The target is a YCII-related domain-containing protein from Cyanophyceae, the cyanobacteria. Its binding site combines a largely nonpolar patch of beta strand with neighboring helices and loops that carry a mix of aromatic, polar and charged side chains.

Target sequence: MAKLFAVVVATVPDYYDYKKQHPEHDQDQLAWFRQKHEQGILLCCGPFFPHDGTGLWVIQAENLEEAQEIVNSSPRVRDGMLADSARIVEWQVHIGRDRFIAE

The starting design is a 90-residue minibinder: NEEEITEEELEEIDALIEASFDIIKAILKIFLGGRYDVDYLDLDSLEWFILAIEYEPPPGFSPEEIQAAIDEINALQFIIYDLLDKKKKK

The two are predicted to dock like this:
């Protein structure tokens, strides 16, 4: 049975320097978000407010190992731009589950 | 001795950065229907707003208008990157 995982993400201090040197990074990351959402893997995502480079990805996976593999496939991890403080934890939805797992 | 940026040049660069952010914020307010508070926008968060414009734009915008907004945000982002780089050079 598929589970939900909260991926609390943060960028690294030199992120905008990296993006300037590698202008394709943002496009690759956006394409990854689009692909994972279309596959039903990424259910929702967005930044925390106030905006400080942190945010949340909610993903569907069978277990923590698979969730980690999904996150590791992102351009953000590929390019070393995901901060070490990022966390993946199983998120057990007790209210509102049918709004995330319609299929 | 390496060339230093004058105080007048720093002020001009800061003003251009602020103006570029103001234009991005105005675009976001229009193309996201005021749905998000963007007063504390930073460069690290722009990709989230591009994604939001693509997936959940308010009614009344054509695909061409959506793409033009995204292109303008991207162009302004690169302008800000170049200006920030100028501030870092000595």
């Amino acid at each position: 049975m598929a589970k939900l995982f909260a991926v609390v993400v943060a960028t690294v201090p030199d992120y905008y320097d990296y993006k300037k040197q590698h202008p394709e990074h943002d496009q690759d990351q956006l394409a990854w978000f689009r692909q994972k959402h279309e596959q039903g893997i990424l259910l929702c995502c967005g930044p925390f407010f106030p905006h400080d480079g942190t945010g949340l990805w909610v993903i569907q996976a069978e277990n923590l190992e698979e969730a980690q593999e999904i996150v590791n496939s992102s351009p953000r991890v590929r390019d070393g731009m995901l901060a070490d403080s990022a966390r993946i934890v199983e998120w057990q939805v007790h209210i509102g589950r049918d709004r995330f797992i319609a299929e | 001795n390496e060339e230093e940026i004058t105080e007048e040049e720093l002020e001009e660069i800061d003003a251009l950065i602020e103006a570029s952010f103001d234009i991005i914020k105005a675009i976001l307010k229009i193309f996201l229907g005021g749905r998000y508070d963007v007063d504390y926008l930073d460069l690290d968060s722009l990709e989230w707003f591009i994604l939001a414009i693509e997936y959940e734009p308010p009614p009344g915008f054509s695909p061409e208008e959506i793409q033009a907004a995204i292109d303008e945000i991207n162009a302004l982002q690169f302008i800000i990157y170049d200006l920030l780089d100028k501030k870092k050079k000595k």

The binder meets the site mainly through its second and third helices and the loop leading into the second. All structures and binding outcomes here are computed predictions, and none has been checked by experiment. Each mutant is built from, and compared with, the best design so far, called the current lead.

Mutating binder leucine 43 to arginine probably impairs binding, according to the prediction. In the starting design, this loop residue makes a backbone hydrogen bond to target Lys19. The mutant cannot be placed reliably on the target, so there are no new contacts to interpret, though a positive charge near a lysine may be unwelcome.

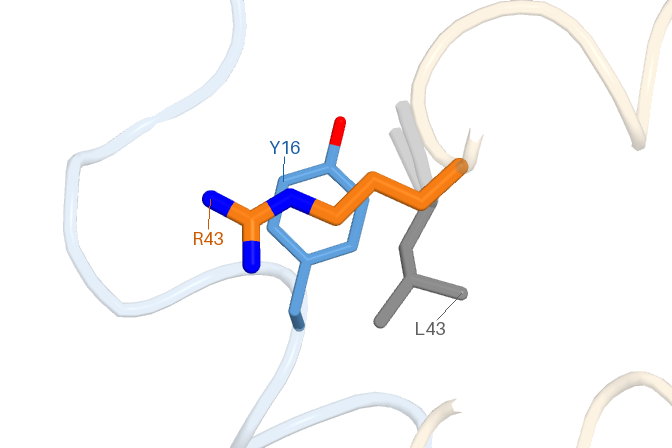
Leucine 43 to arginine near target Tyr16, with the old side chain in gray, the new one in orange and the target in blue. Here and below, any dashes link polar atoms that lie close in one sampled model; a bond that most other predictions lack is treated as absent in the text.

Isoleucine 50 to phenylalanine, paired with glutamate 54 to glutamine, is flagged as a possible draw in predicted affinity. On the binder's second helix, Phe50 rests against target Leu30 just as isoleucine does. Gln54 gives up a salt bridge to target Arg34 and only grazes that residue and Leu30. The two mutations could each be harmless or could cancel out, and neither is kept.

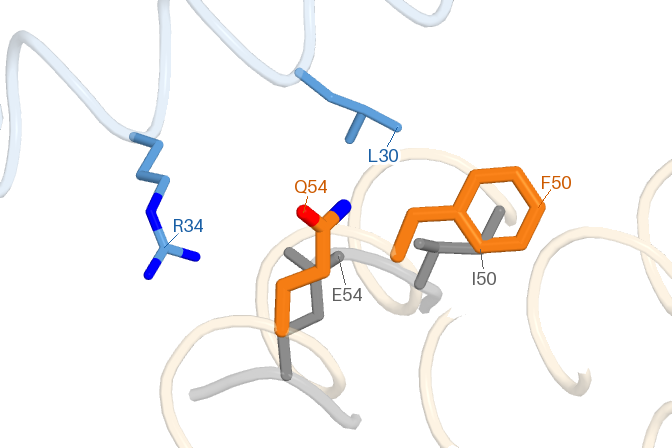
Isoleucine 50 to phenylalanine and glutamate 54 to glutamine, beside target Leu30 and Arg34.

For binding to the target, glutamine 77 to arginine is predicted to be neutral. The glutamine, on the third helix, hardly reaches target Lys19 and Asp26. Arginine forms a salt bridge with Asp26 but also brings its positive charge close to Lys19, so attraction and repulsion may offset each other. The starting design remains the current lead.

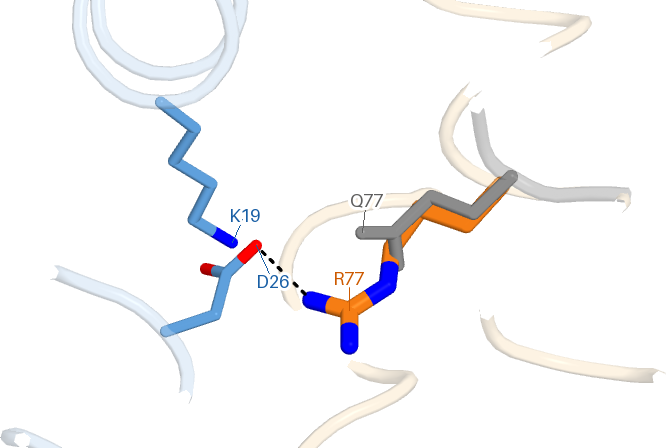
Glutamine 77 to arginine, with target Lys19 and Asp26.

If tryptophan 48 is mutated to tyrosine, the binder is expected to bind far better. From the second helix, tryptophan spreads across target Val9, Phe33, Cys45, Gly46, Pro47, Gly55 and Trp57. The smaller tyrosine keeps Cys45, Gly46, Pro47 and Trp57, and adds a hydrogen bond to Trp57. Next door, binder Glu47 loses a hydrogen bond to target Tyr15 but no longer sits near the like charge of Asp26. A ring with a polar tip seems to suit this patch better than sheer bulk. This mutant becomes the current lead.

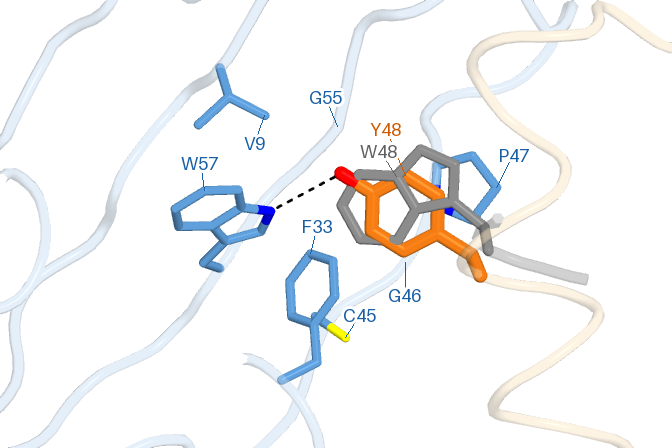
Tryptophan 48 to tyrosine, among target Val9, Phe33, Cys45, Gly46, Pro47, Gly55 and Trp57.

Upon mutation of tyrosine 40 to phenylalanine, the complex is predicted to form about as readily. Either ring at this loop position lies against target Phe49 and Pro50, which suggests that the tyrosine hydroxyl contributes little here. The current lead is unchanged.

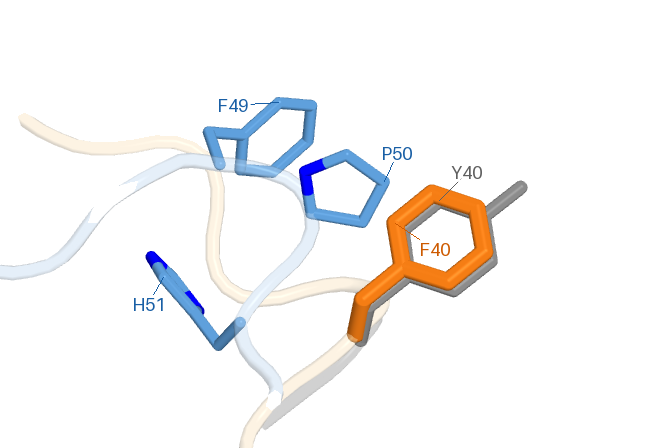
Tyrosine 40 to phenylalanine, next to target Phe49, Pro50 and His51.

Once serine 45 is mutated to phenylalanine, the modelled interaction is badly undermined. The serine, in the loop just before the second helix, touches target His51 and hydrogen-bonds to the backbone of Gly53. Phenylalanine reaches target Thr11, Pro47, Gly53 and Thr54, but its ring cannot make that bond, and binder Asp42 loses contact with target His51 and Asp52. The extra bulk likely disturbs the loop's fit, and serine stays.

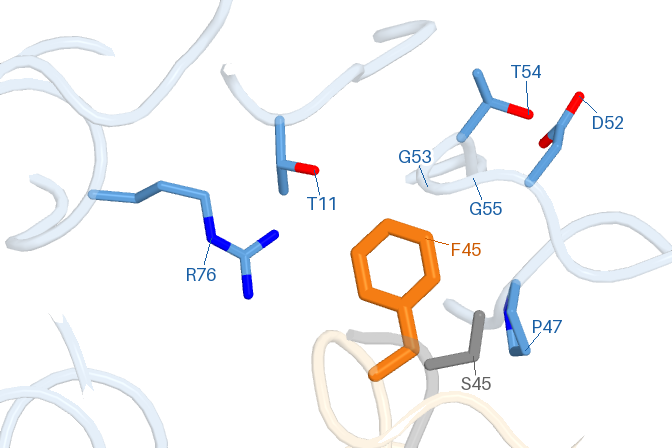
Serine 45 to phenylalanine, with target residues including Thr11, Pro47, Gly53 and Thr54.

Combining tyrosine 55 to arginine with aspartate 85 to asparagine probably impairs binding, and the predicted loss is large. On the second helix, Tyr55 leans on target His37 and hydrogen-bonds to Glu38, whereas arginine offers only a salt bridge to Glu38. On the third, Asn85 escapes the like charge of target Asp17 but forfeits a salt bridge to Lys20 and finds no lasting partner. Either mutation could be responsible, and both are dropped.

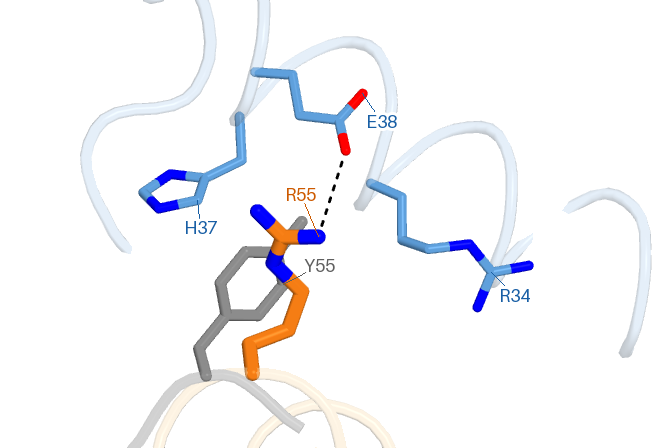
Tyrosine 55 to arginine, alongside target Arg34, His37 and Glu38.

Aspartate 37 to leucine is flagged for a possible loss of predicted affinity. Both side chains at this loop position touch target Phe49, so the contacts do not explain the result. Leucine might look like the natural neighbor for an aromatic ring, but the current lead keeps its aspartate.

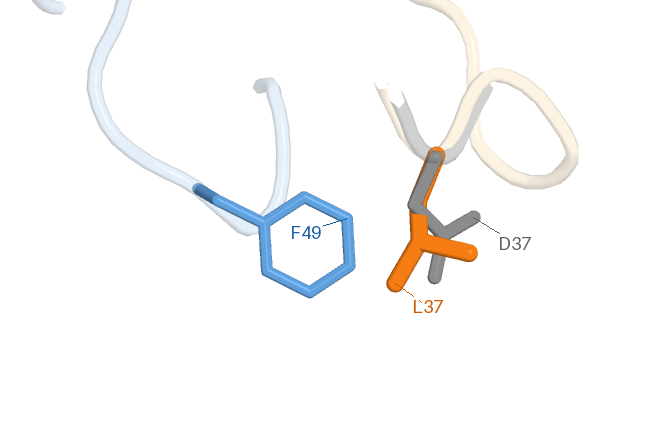
Aspartate 37 to leucine, beside target Phe49.

For binding to the target, glutamate 47 to aspartate together with glutamine 77 to aspartate is predicted to be beneficial. The shorter acid at 47, on the second helix, keeps the salt bridge to target Arg76 and shifts its packing from Phe33 to Leu30. Asp77 replaces glancing contacts with a salt bridge to target Lys20 and hydrogen bonding to Tyr16, partly through backbone. The loop adjusts too, with binder Asp44 trading a salt bridge to target Lys19 for a hydrogen bond to the Tyr16 backbone. This mutant alone cannot apportion the credit, and both mutations enter the current lead.

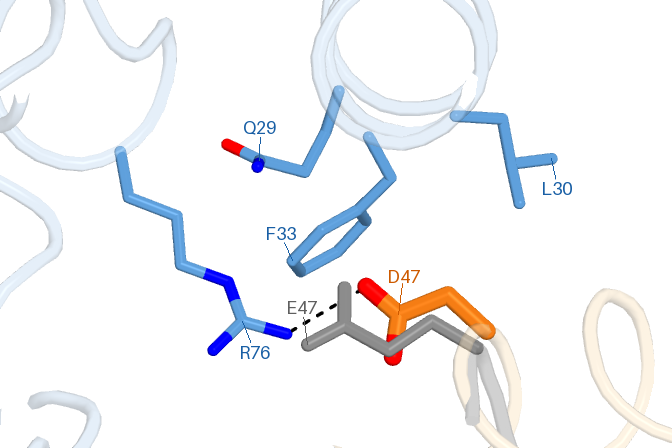
Glutamate 47 to aspartate, with target Gln29, Leu30, Phe33 and Arg76.

If aspartate 39 is mutated to glutamate, the binder is expected to bind about equally well. Neither residue holds a consistent contact with the target from this loop position, and the charge is the same, so there is little reason for a difference. The mutation is not carried forward.

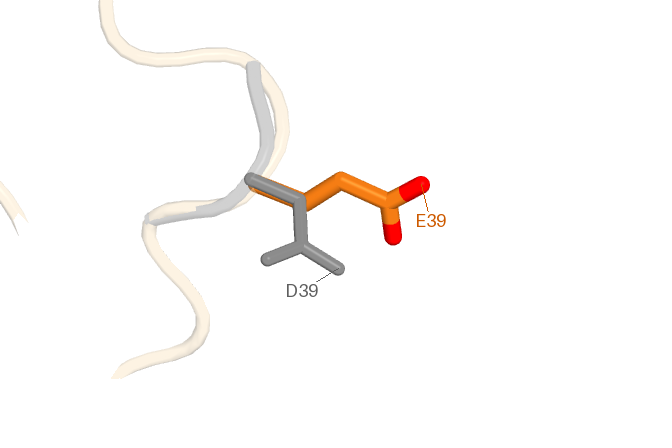
Aspartate 39 to glutamate, with no target residue close enough to be drawn.

Upon mutation of aspartate 44 to leucine, the complex is predicted to form far less readily. Asp44 ties the binder's loop to the target through hydrogen bonds to Thr11 and the Tyr16 backbone, plus a backbone hydrogen bond to Lys19. Leucine sits against target Tyr15, Tyr16 and Gly53 but makes none of those bonds. Nonpolar contact appears to be a poor substitute for this polar network, so Asp44 stays.

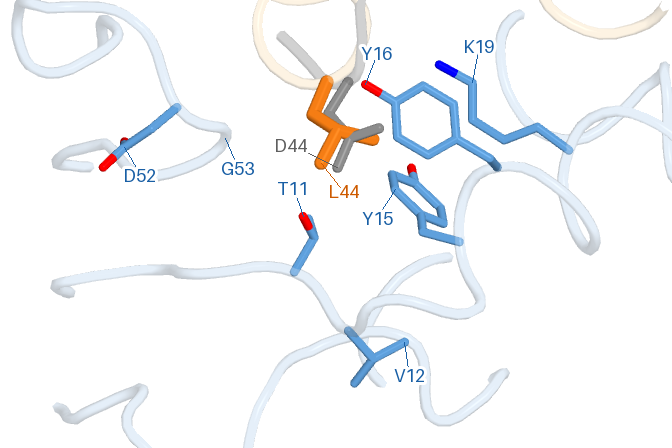
Aspartate 44 to leucine, among target residues including Thr11, Tyr15, Tyr16, Lys19 and Gly53.

Once aspartate 47 is mutated to isoleucine, the computed interaction is severely weakened. Isoleucine nestles against target Gln29, Leu30 and Phe33, but the salt bridge to Arg76 is gone. Both glutamate and aspartate make that bridge, which suggests that the negative charge is worth more here than added packing. The current lead retains Asp47.

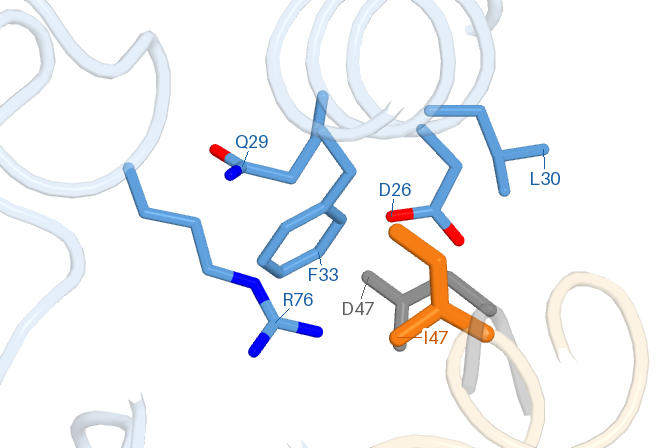
Aspartate 47 to isoleucine, with target Asp26, Gln29, Leu30, Phe33 and Arg76.

Aspartate 77 to leucine probably impairs binding, by a wide margin in the prediction. Leucine is similar in shape to aspartate but has no charge or polar atoms in its side chain. It loses the hydrogen bonding to target Tyr16 and the salt bridge to Lys20, and merely brushes Asp26. Those missing polar links are the likely cause, and the mutant is set aside.

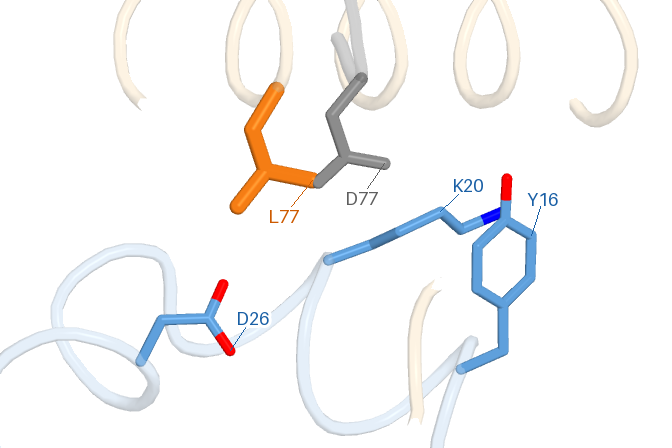
Aspartate 77 to leucine, near target Tyr16, Lys20 and Asp26.

Aspartate 77 to glutamine, which restores the starting residue, is flagged for a possible drop in computed affinity. Glutamine hydrogen-bonds to target Asp26 in place of the aspartate's links to Tyr16 and Lys20. Because binder Asp47 is still present, this mutant isolates one half of the earlier pair and indicates that Asp77 makes a contribution of its own. It stays in the current lead.

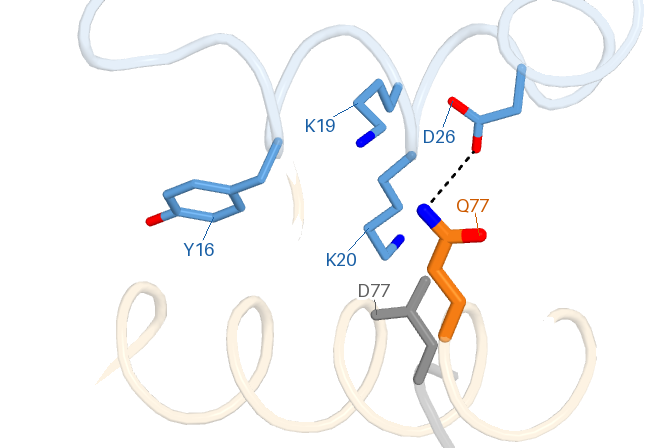
Aspartate 77 to glutamine, with target Tyr16, Lys19, Lys20 and Asp26.

For binding to the target, leucine 51 to asparagine is predicted to be highly detrimental. Leu51 projects from the second helix onto target Leu30 and Phe33, and with asparagine there the binder has no dependable modelled position. Plausibly, a polar amide pays a price for shedding water and gets little back from these nonpolar partners. Leucine is kept.

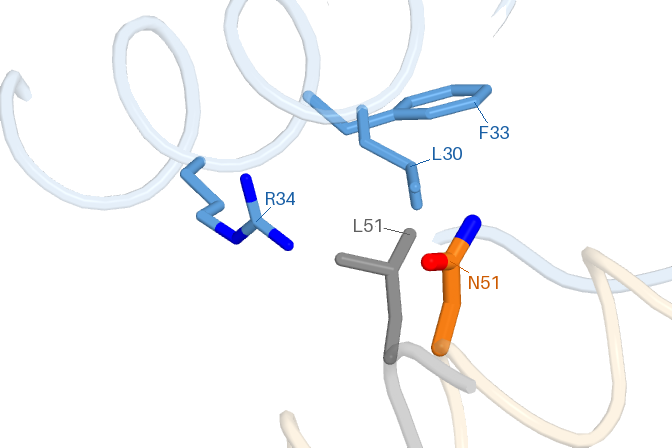
Leucine 51 to asparagine, with the mutant laid onto the earlier design's pose beside target Leu30, Phe33 and Arg34.

If tyrosine 40 is mutated to aspartate, the binder is expected to bind better. Aspartate preserves the contacts with target Phe49 and Pro50 and also engages His51, hydrogen-bonding to both its backbone and its side chain. Given that tyrosine and phenylalanine fare alike here, the gain likely comes from a short polar group placed where it can bond to the target's loop. This mutant takes over as the current lead.

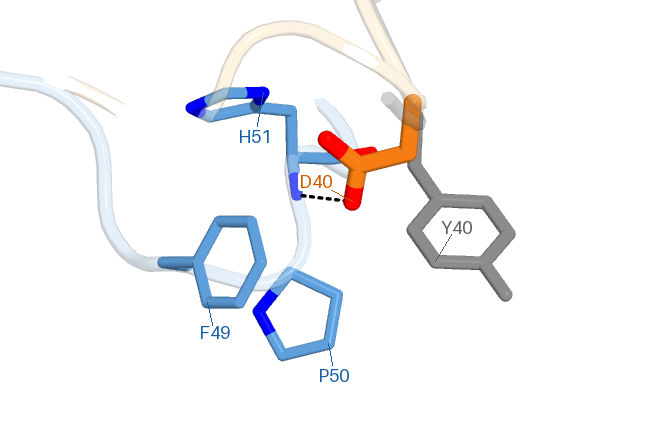
Tyrosine 40 to aspartate, next to target Phe49, Pro50 and His51.

Upon mutation of leucine 43 to isoleucine, the complex is predicted to form much less readily. Isoleucine still touches target Tyr16, but the backbone hydrogen bond to Lys19 disappears, and neighboring binder Asp44 loses its own bonds to target Tyr16 and Lys19. Isoleucine branches closer to the main chain and may bend the loop differently. Since arginine also fares worse, the position seems to favor leucine's particular shape, and Leu43 remains.

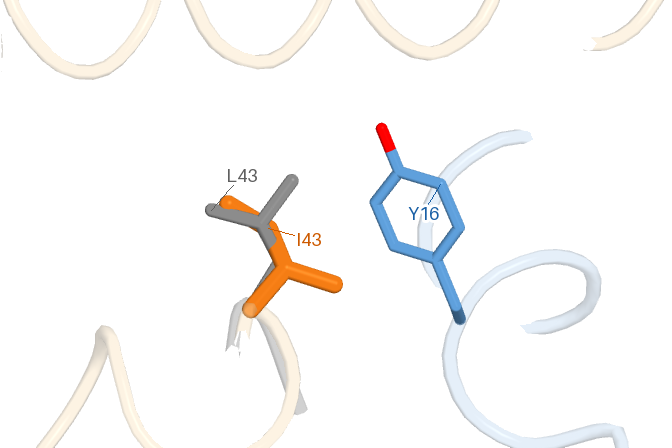
Leucine 43 to isoleucine, beside target Tyr16.

Once phenylalanine 78 is mutated to asparagine, the modelled interaction is preserved at about the level of the current lead. On the third helix, the ring lies along target Lys20, while asparagine hydrogen-bonds to the same residue. Lysine has both a greasy stem and a polar tip, so one kind of contact may stand in for the other. The mutation is not adopted.

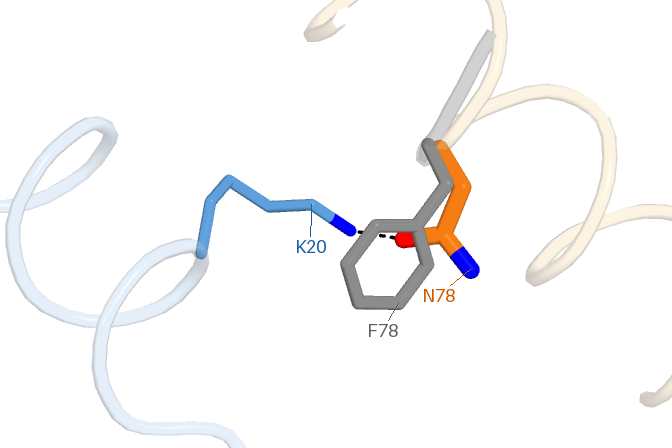
Phenylalanine 78 to asparagine, with target Lys20.

The best design overall carries tyrosine 40 to aspartate, glutamate 47 to aspartate, tryptophan 48 to tyrosine and glutamine 77 to aspartate. It is predicted to bind far better than the starting design, and its interface is modelled with confidence.

Final sequence: NEEEITEEELEEIDALIEASFDIIKAILKIFLGGRYDVDDLDLDSLDYFILAIEYEPPPGFSPEEIQAAIDEINALDFIIYDLLDKKKKK

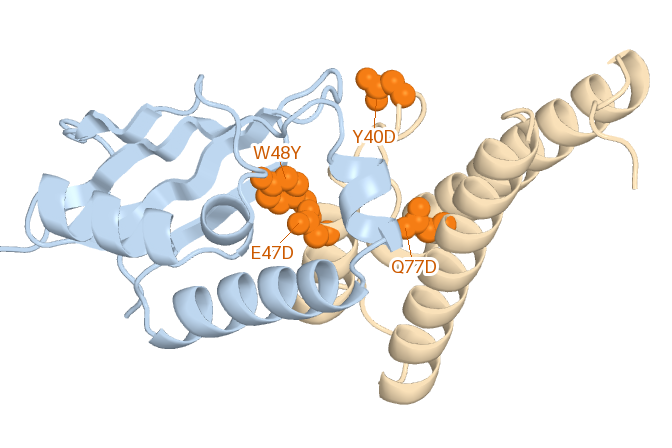
The whole final complex, with the target in pale blue, the binder in pale orange and the side chains that differ from the start as orange spheres.

Against this target, the predictions favor a compact, mostly nonpolar center surrounded by well-placed acids. At the center, binder position 48 does better with tyrosine than with tryptophan, covering the strand patch while hydrogen-bonding to target Trp57, and position 51 calls for a hydrophobic side chain against target Leu30 and Phe33. Around them, the favored binder has aspartate at 40 for target His51, at 44 for Thr11 and the Tyr16 backbone, and at 77 for Tyr16 and Lys20, along with an acid at 47 for Arg76.

The predictions also favor keeping leucine at 43, a small serine at 45 and, for unclear reasons, aspartate at 37. Binder Tyr55 and Asp85 are best left in place, although their separate roles are untested, while positions 39 and 78, and 50 and 54 as a pair, tolerate the mutations tried. The things to avoid are added bulk or altered branching in the loop at 43 and 45, a polar residue at 51, and swapping the interface aspartates for hydrophobic side chains, which lowers predicted binding even where it adds packing.